# Substitutions in a helical minibinder against cytochrome c6

How does a binder grip a surface that offers so few large side chains? The site on cytochrome c6 from an unclassified Moorena centers on a helical stretch rich in alanine, glycine and serine, which leaves the backbone exposed. Around it lie polar amides and loops bearing hydrophobic and positively charged residues. A 94-residue minibinder meets this surface with its second and third helices.

Target sequence: MDPAALAKSAQVFAGNCASCHAGGKNLINAQKTLKKDALEKYGMYSKDKIVYQITNGKPPMPAFKGRLKPDVITALADYVLYQADNGWQ

Starting binder sequence: GEEFEFKSAKDFGRALRKAFRRVTRLIREVAKDDPELEKNLLNQFKNHKKRLRELFEALGIDLKDEKDIEENKEKIERIIGESVKDFKKVVRKQ

The predicted pose of the binder on its target:
């Protein structure tokens, strides 16, 4: 992942996602984390599926369609997969 | 320190404002020579605070109700503490 894109995506993730997903965790549903093993277990280790869920939401996770532009949502999905592959360091 | 704690529900509002001011000061320190970075980080922190309110609403915890605050004190401390800590980590890496 390009370093400039990584830095920008980290800022966007901190502002929009980290309140619930700090460190790749899930503060509402402790088992459905953003860590690689959880993404694989729940069939979410896929860019397209992550883009779909950010876009449309899955209660209690809100929909970000209309809040974030499609290219920003795509960058967040890339960021989540990058972090999952690297252990959320 | 890095943890978010408060003595009682009556102290929650003051403790929260103090914790948020510490984040704002960190943003301004890190971005003191970069006005565009400062603007972006302050905006993302505004979004982060809004998302925290929405998270507590989803959990059924009313942060304006002293009884709810007392009954959920440890959960509130953990959630706010972890999320604010994570936000500050992003700020420090800029």

All structures and effects on binding here are computed from a model's assessment of the interface, and none is measured. Each variant is made from, and compared with, the baseline, meaning the best design up to that point.

## E54R

Binder Glu54, on helix 2, forms a salt bridge with target Arg67. According to the prediction, the E54R variant binds far worse than the baseline.

The model cannot place this variant reliably, so its contacts are unknown. Reversing the charge probably turns attraction to target Arg67 into repulsion. The binder keeps Glu54.

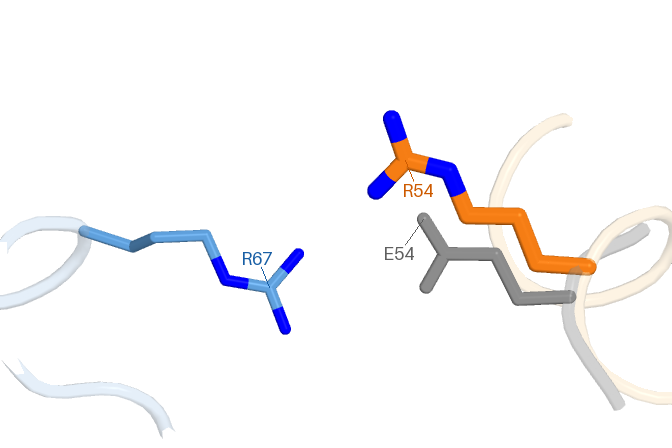
E54R beside target Arg67, with the old side chain in gray, the new one in orange and the target in blue. In every panel, a dashed line is a polar contact in that particular model; the text counts only contacts that most of the models share.

## E54F

E54F puts a neutral aromatic ring in place of the same glutamate, opposite target Arg67. Predicted binding is sharply down against the baseline.

Again, no trustworthy arrangement emerges. Since phenylalanine adds no positive charge, losing the salt bridge may be enough to account for both results. The baseline stands.

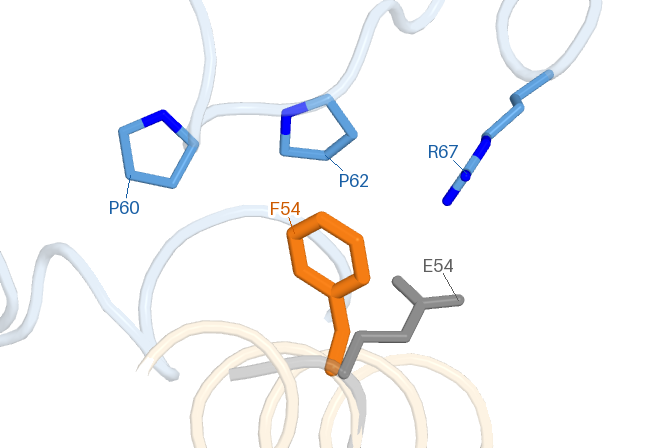
E54F, laid onto the earlier design's pose, with target Pro60, Pro62 and Arg67.

## R51N

Binder Arg51, on helix 2, rests against target Asn16 and sits near the like charge of target Arg67. The computed annotation for R51N is that it binds about as well as the baseline.

Asn51 hydrogen-bonds to the backbone of target Gly15 and Asn16, while binder Lys50 now lies close to target Arg67. The new bonds may simply offset the lost packing, with one repulsion traded for another. The binder keeps Arg51.

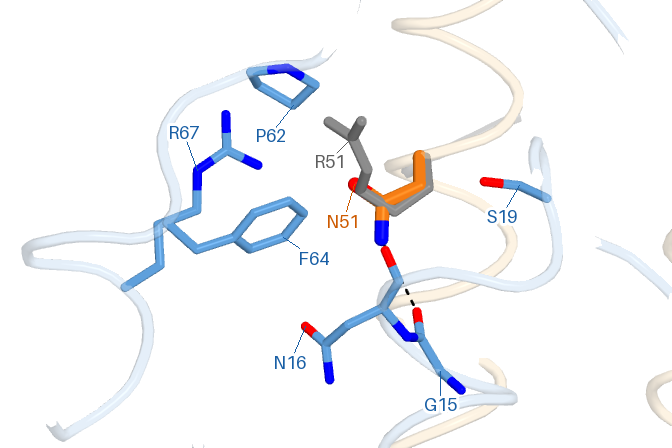
R51N among target Gly15, Asn16, Phe64 and Arg67.

## Q44K

Binder Gln44, on helix 2, lies against target Gln11 and Gly15. With Q44K, the complex is predicted to form much less readily.

The variant's placement is too uncertain to read contacts from. Plausibly, a neutral amide is tolerated this close to the target helix, whereas lysine's charge would have to shed water with no acidic partner to compensate. The substitution is dropped.

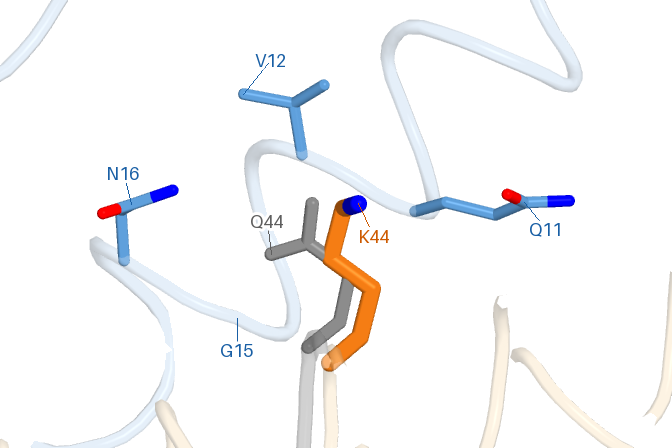
Q44K facing target Gln11, Val12, Gly15 and Asn16.

## H48F

Binder His48, on helix 2, hydrogen-bonds to the backbone of target Ala14 and contacts target Gly15, Ala18 and Ser19. Its own backbone also bonds to that of Gly15. My read of the prediction for H48F is a probable gain in affinity.

Phe48 retains the backbone bond to target Gly15 and leans on Ser19, giving up the other contacts. The shorter contact list does not explain the gain, though a nonpolar ring may be cheaper to bury than histidine. H48F enters the baseline.

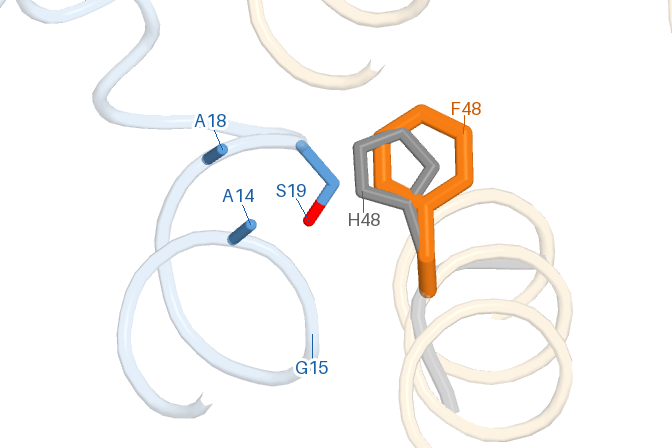
H48F over target Ala14, Gly15, Ala18 and Ser19.

## L52Q

Next is L52Q, a turn along helix 2, where binder Leu52 sits against target Ser19. The predicted call is that it enhances binding.

Gln52 only grazes that serine, so no new bond accounts for the improvement. A polar side chain may be more comfortable than leucine beside a hydroxyl group and any surrounding water. L52Q is carried forward with H48F.

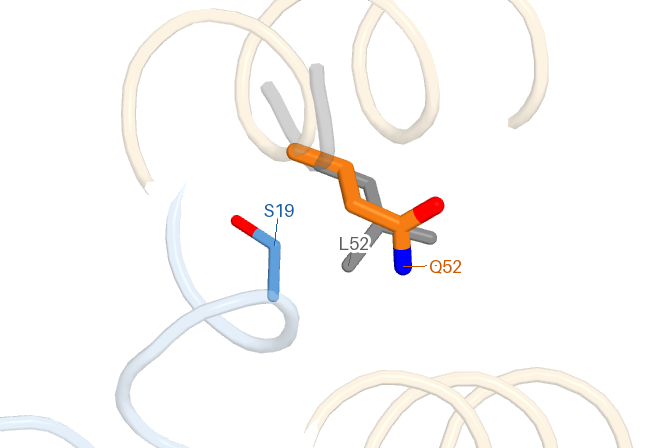
L52Q beside target Ser19.

## S83Q

Binder Ser83, on helix 3, also contacts target Ser19. According to the prediction, the S83Q variant binds far worse than the baseline.

Gln83 keeps that contact and adds a hydrogen bond to the serine's backbone, but binder Ile79 parts from target Leu27. The longer side chain may prop helix 3 away from the target loop, costing more than the bond returns. The binder keeps Ser83.

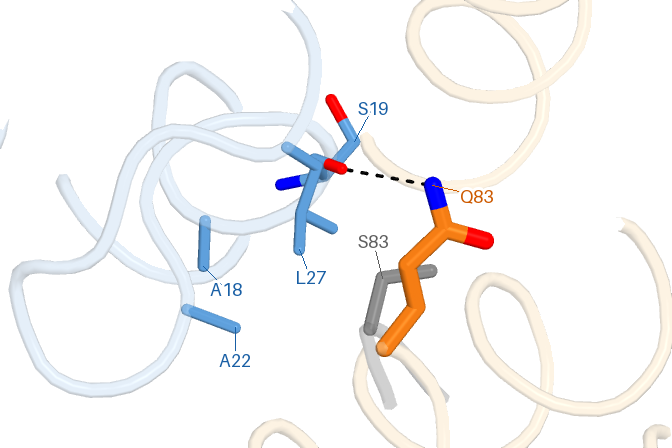
S83Q with target Ala18, Ser19, Ala22 and Leu27.

## N40S

Binder Asn40, on helix 2, makes only glancing contact with target Lys8 and Gln11. With N40S, predicted binding is essentially flat.

Ser40 hydrogen-bonds to both target residues. At the rim of an interface, such bonds probably replace equally good ones with water. The baseline is unchanged.

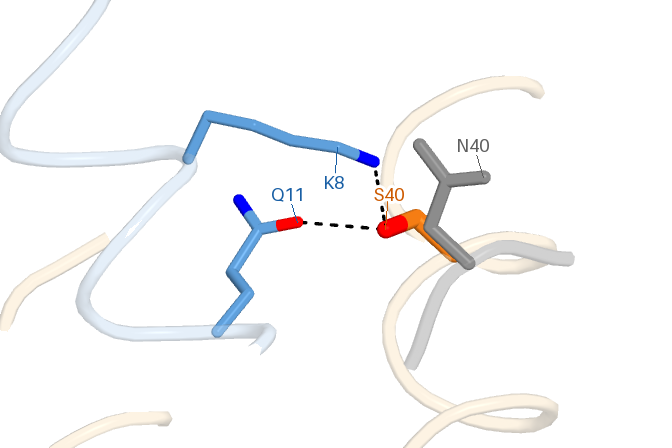
N40S near target Lys8 and Gln11.

## Q52F

Binder Gln52 just brushes target Ser19. The computed annotation for Q52F is that it binds worse.

Phe52 presses against that serine, and binder Ser83 gains hydrogen bonds to the backbone of target Ala18 and Ser19. However, binder Arg51 loses a contact it has in the baseline with target Phe64. As both leucine and phenylalanine trail glutamine, the position seems to prefer polarity to closer hydrophobic contact. The binder keeps Gln52.

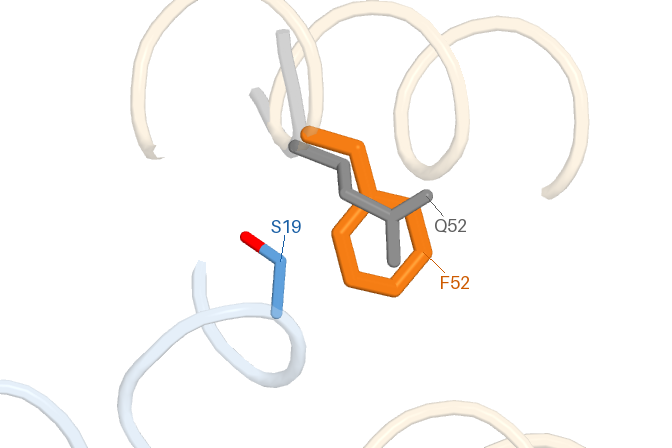
Q52F beside target Ser19.

## N40I

N40I swaps binder Asn40, at the fringe of target Lys8 and Gln11, for a branched hydrophobic residue. The complex is expected to form about as readily as before.

Ile40 skims target Gln11, and binder Leu41 loses its contact with that residue. With serine and isoleucine both making little difference, position 40 appears peripheral. The substitution is not kept.

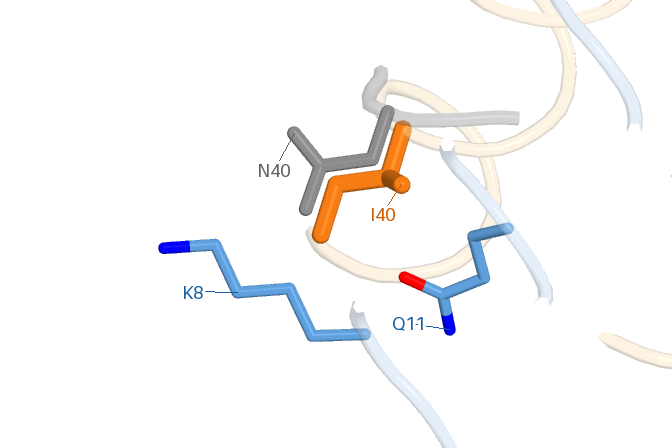
N40I near target Lys8 and Gln11.

## F48V

Binder Phe48 rests on target Ser19 and shares a backbone hydrogen bond with target Gly15. I read the prediction for F48V as a probable large loss in affinity.

Val48 keeps the backbone bond but sits against target Gly15 instead of Ser19. Binder Val90 picks up target Gln11, while binder Asp86 loses its bond to target Gly23. Valine probably cannot fill the space the ring occupied, and its branching near the backbone suits a helix poorly. The binder keeps Phe48.

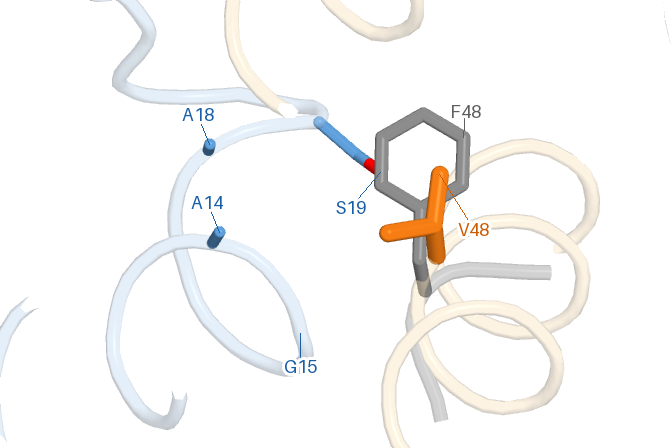
F48V over target Ala14, Gly15, Ala18 and Ser19.

## D86E

Binder Asp86, on helix 3, touches target Ala22 and hydrogen-bonds to the backbone of target Gly23. D86E lengthens the side chain and preserves its charge. The predicted call is no appreciable change in binding.

Glu86 holds on to target Ala22 but loses the hydrogen bond, suggesting that this bond is dispensable. The baseline retains Asp86.

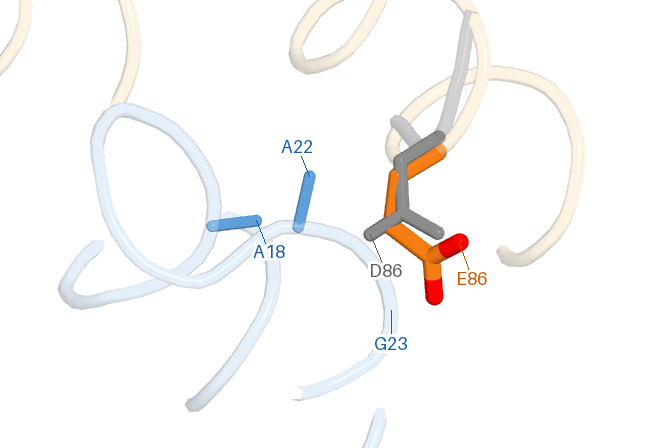
D86E with target Ala18, Ala22 and Gly23.

## S83A

S83A removes the hydroxyl from binder Ser83, which abuts target Ser19. According to the prediction, this variant binds worse than the baseline.

Ala83 still touches that serine, so the contacts leave the loss unexplained. Taken with S83Q, the result suggests that the position needs a side chain that is both small and polar. The baseline stands.

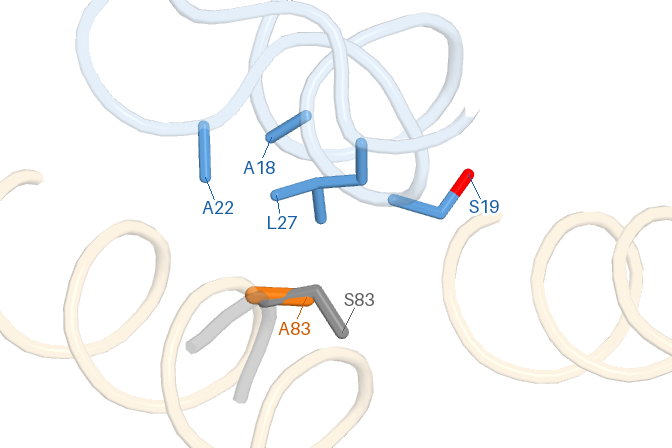
S83A with target Ala18, Ser19, Ala22 and Leu27.

## F48Q

F48Q replaces the ring of binder Phe48, which lies on target Ser19, with a flexible amide. Modelled binding is down against the baseline.

Gln48 keeps the backbone bond to target Gly15, nestles against that residue, and adds hydrogen bonds with target Ala14 and Ser19. Binder Asp86 and Val90 gain contacts with target Ala18 and Gln11, respectively. Meanwhile, binder Ser83 leaves target Ser19, and Asp86 loses its bond to target Gly23. The added polar bonds apparently cannot replace a buried ring, and the substitution is dropped.

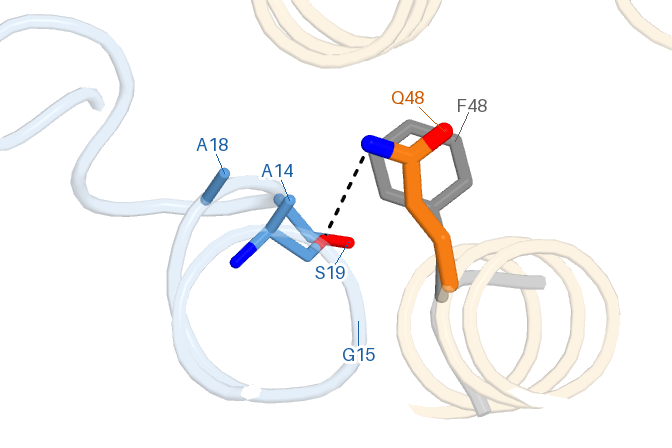
F48Q over target Ala14, Gly15, Ala18 and Ser19.

## D86N

D86N keeps roughly the shape of binder Asp86, next to target Ala22 and Gly23, while removing its charge. The computed annotation is that it binds far worse.

Like glutamate, Asn86 touches target Ala22 and lacks the bond to Gly23. The same contacts with such different outcomes point to the negative charge. Longer-range attraction to target Lys25 is one possibility, although no direct contact shows it. The binder keeps Asp86.

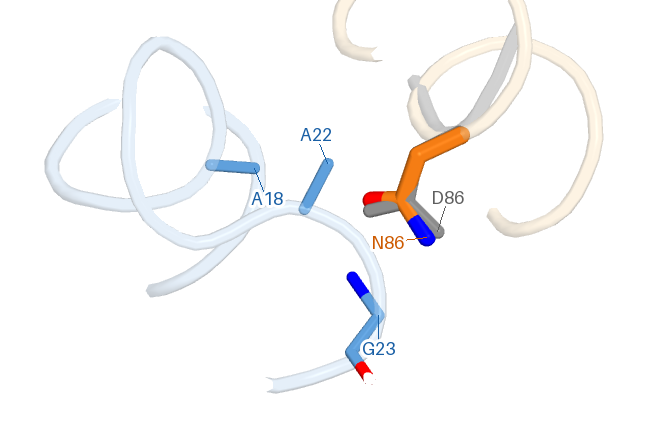
D86N with target Ala18, Ala22 and Gly23.

## F48A

F48A trims binder Phe48, the ring against target Ser19, to a methyl group. The complex is predicted to form less readily.

Ala48 touches target Gly15 and retains the backbone bond there. Elsewhere, binder Leu59 parts from target Ile28, binder Ser83 leaves target Ser19, and binder Asp86 loses its bond to target Gly23. These scattered losses suggest that the ring helps seat both helices. The baseline is unchanged.

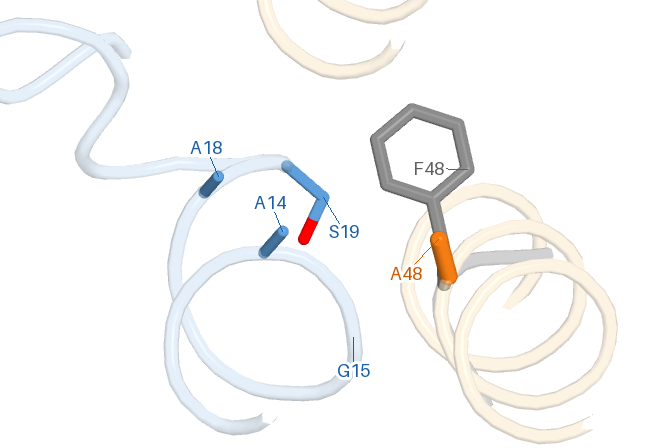
F48A over target Ala14, Gly15, Ala18 and Ser19.

## V90F

Binder Val90, on helix 3, contacts target Ala10 and Ala14. From the model, I read V90F as a probable gain in affinity.

Phe90 covers both alanines and reaches target Gln11, while binder Leu41 and Gln94 stop packing against that glutamine. The small alanines likely leave room for a broad ring to bury more surface than valine can. V90F joins the baseline.

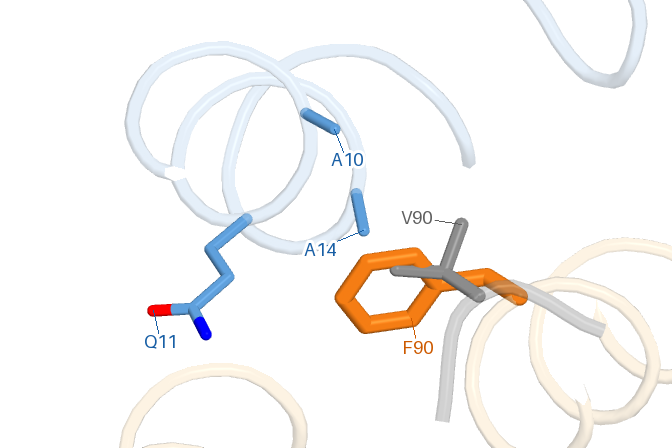
V90F over target Ala10, Gln11 and Ala14.

## K93R

Binder Lys93, at the end of helix 3, hydrogen-bonds to the backbone of target Gln89. For K93R, the predicted call is no real effect on binding.

Arg93 makes the same bond, so either positively charged donor seems to serve. The binder keeps Lys93.

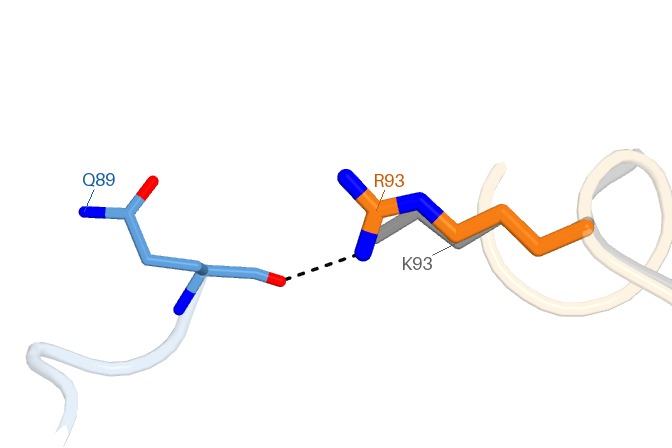
K93R beside target Gln89.

## H48F, L52Q and V90F together

The best design carries H48F, L52Q and V90F. It is predicted to bind far better than the starting design, and its interface is modelled with confidence.

Final binder sequence: GEEFEFKSAKDFGRALRKAFRRVTRLIREVAKDDPELEKNLLNQFKNFKKRQRELFEALGIDLKDEKDIEENKEKIERIIGESVKDFKKFVRKQ

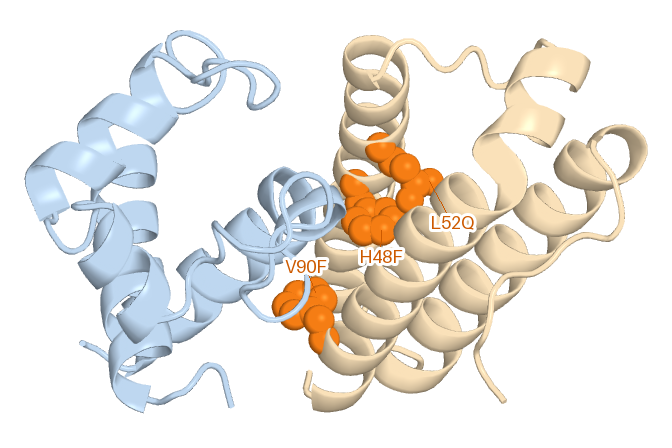
The whole final complex, with the target in pale blue, the binder in pale orange and the side chains from H48F, L52Q and V90F as orange spheres.

## What this target wants from a binder

The predictions favor aromatic rings over the target's small helical residues: binder Phe48 against target Ser19, and binder Phe90 across target Ala10, Gln11 and Ala14. Nearby, they prefer neutral polar side chains on the binder, namely Gln44, Gln52 and the compact Ser83. They also favor acids at binder position 54, paired with target Arg67, and at position 86, where aspartate and glutamate do about equally well.

In the final model, binder Leu55 and Leu59 also meet target Ile28, binder Ile79 meets target Leu27, and binder Glu82 pairs with target Lys25, although no variant tests these positions. Binder positions 40, 51 and 93 tolerate the substitutions tried.

The predictions argue against removing the negative charge at binder position 54 or 86, placing lysine at 44, shrinking the ring at 48, making 52 hydrophobic, and either enlarging Ser83 or removing its hydroxyl. Extra hydrogen bonds alone are a poor guide here, since the variants that add them are predicted to bind no better, and often worse.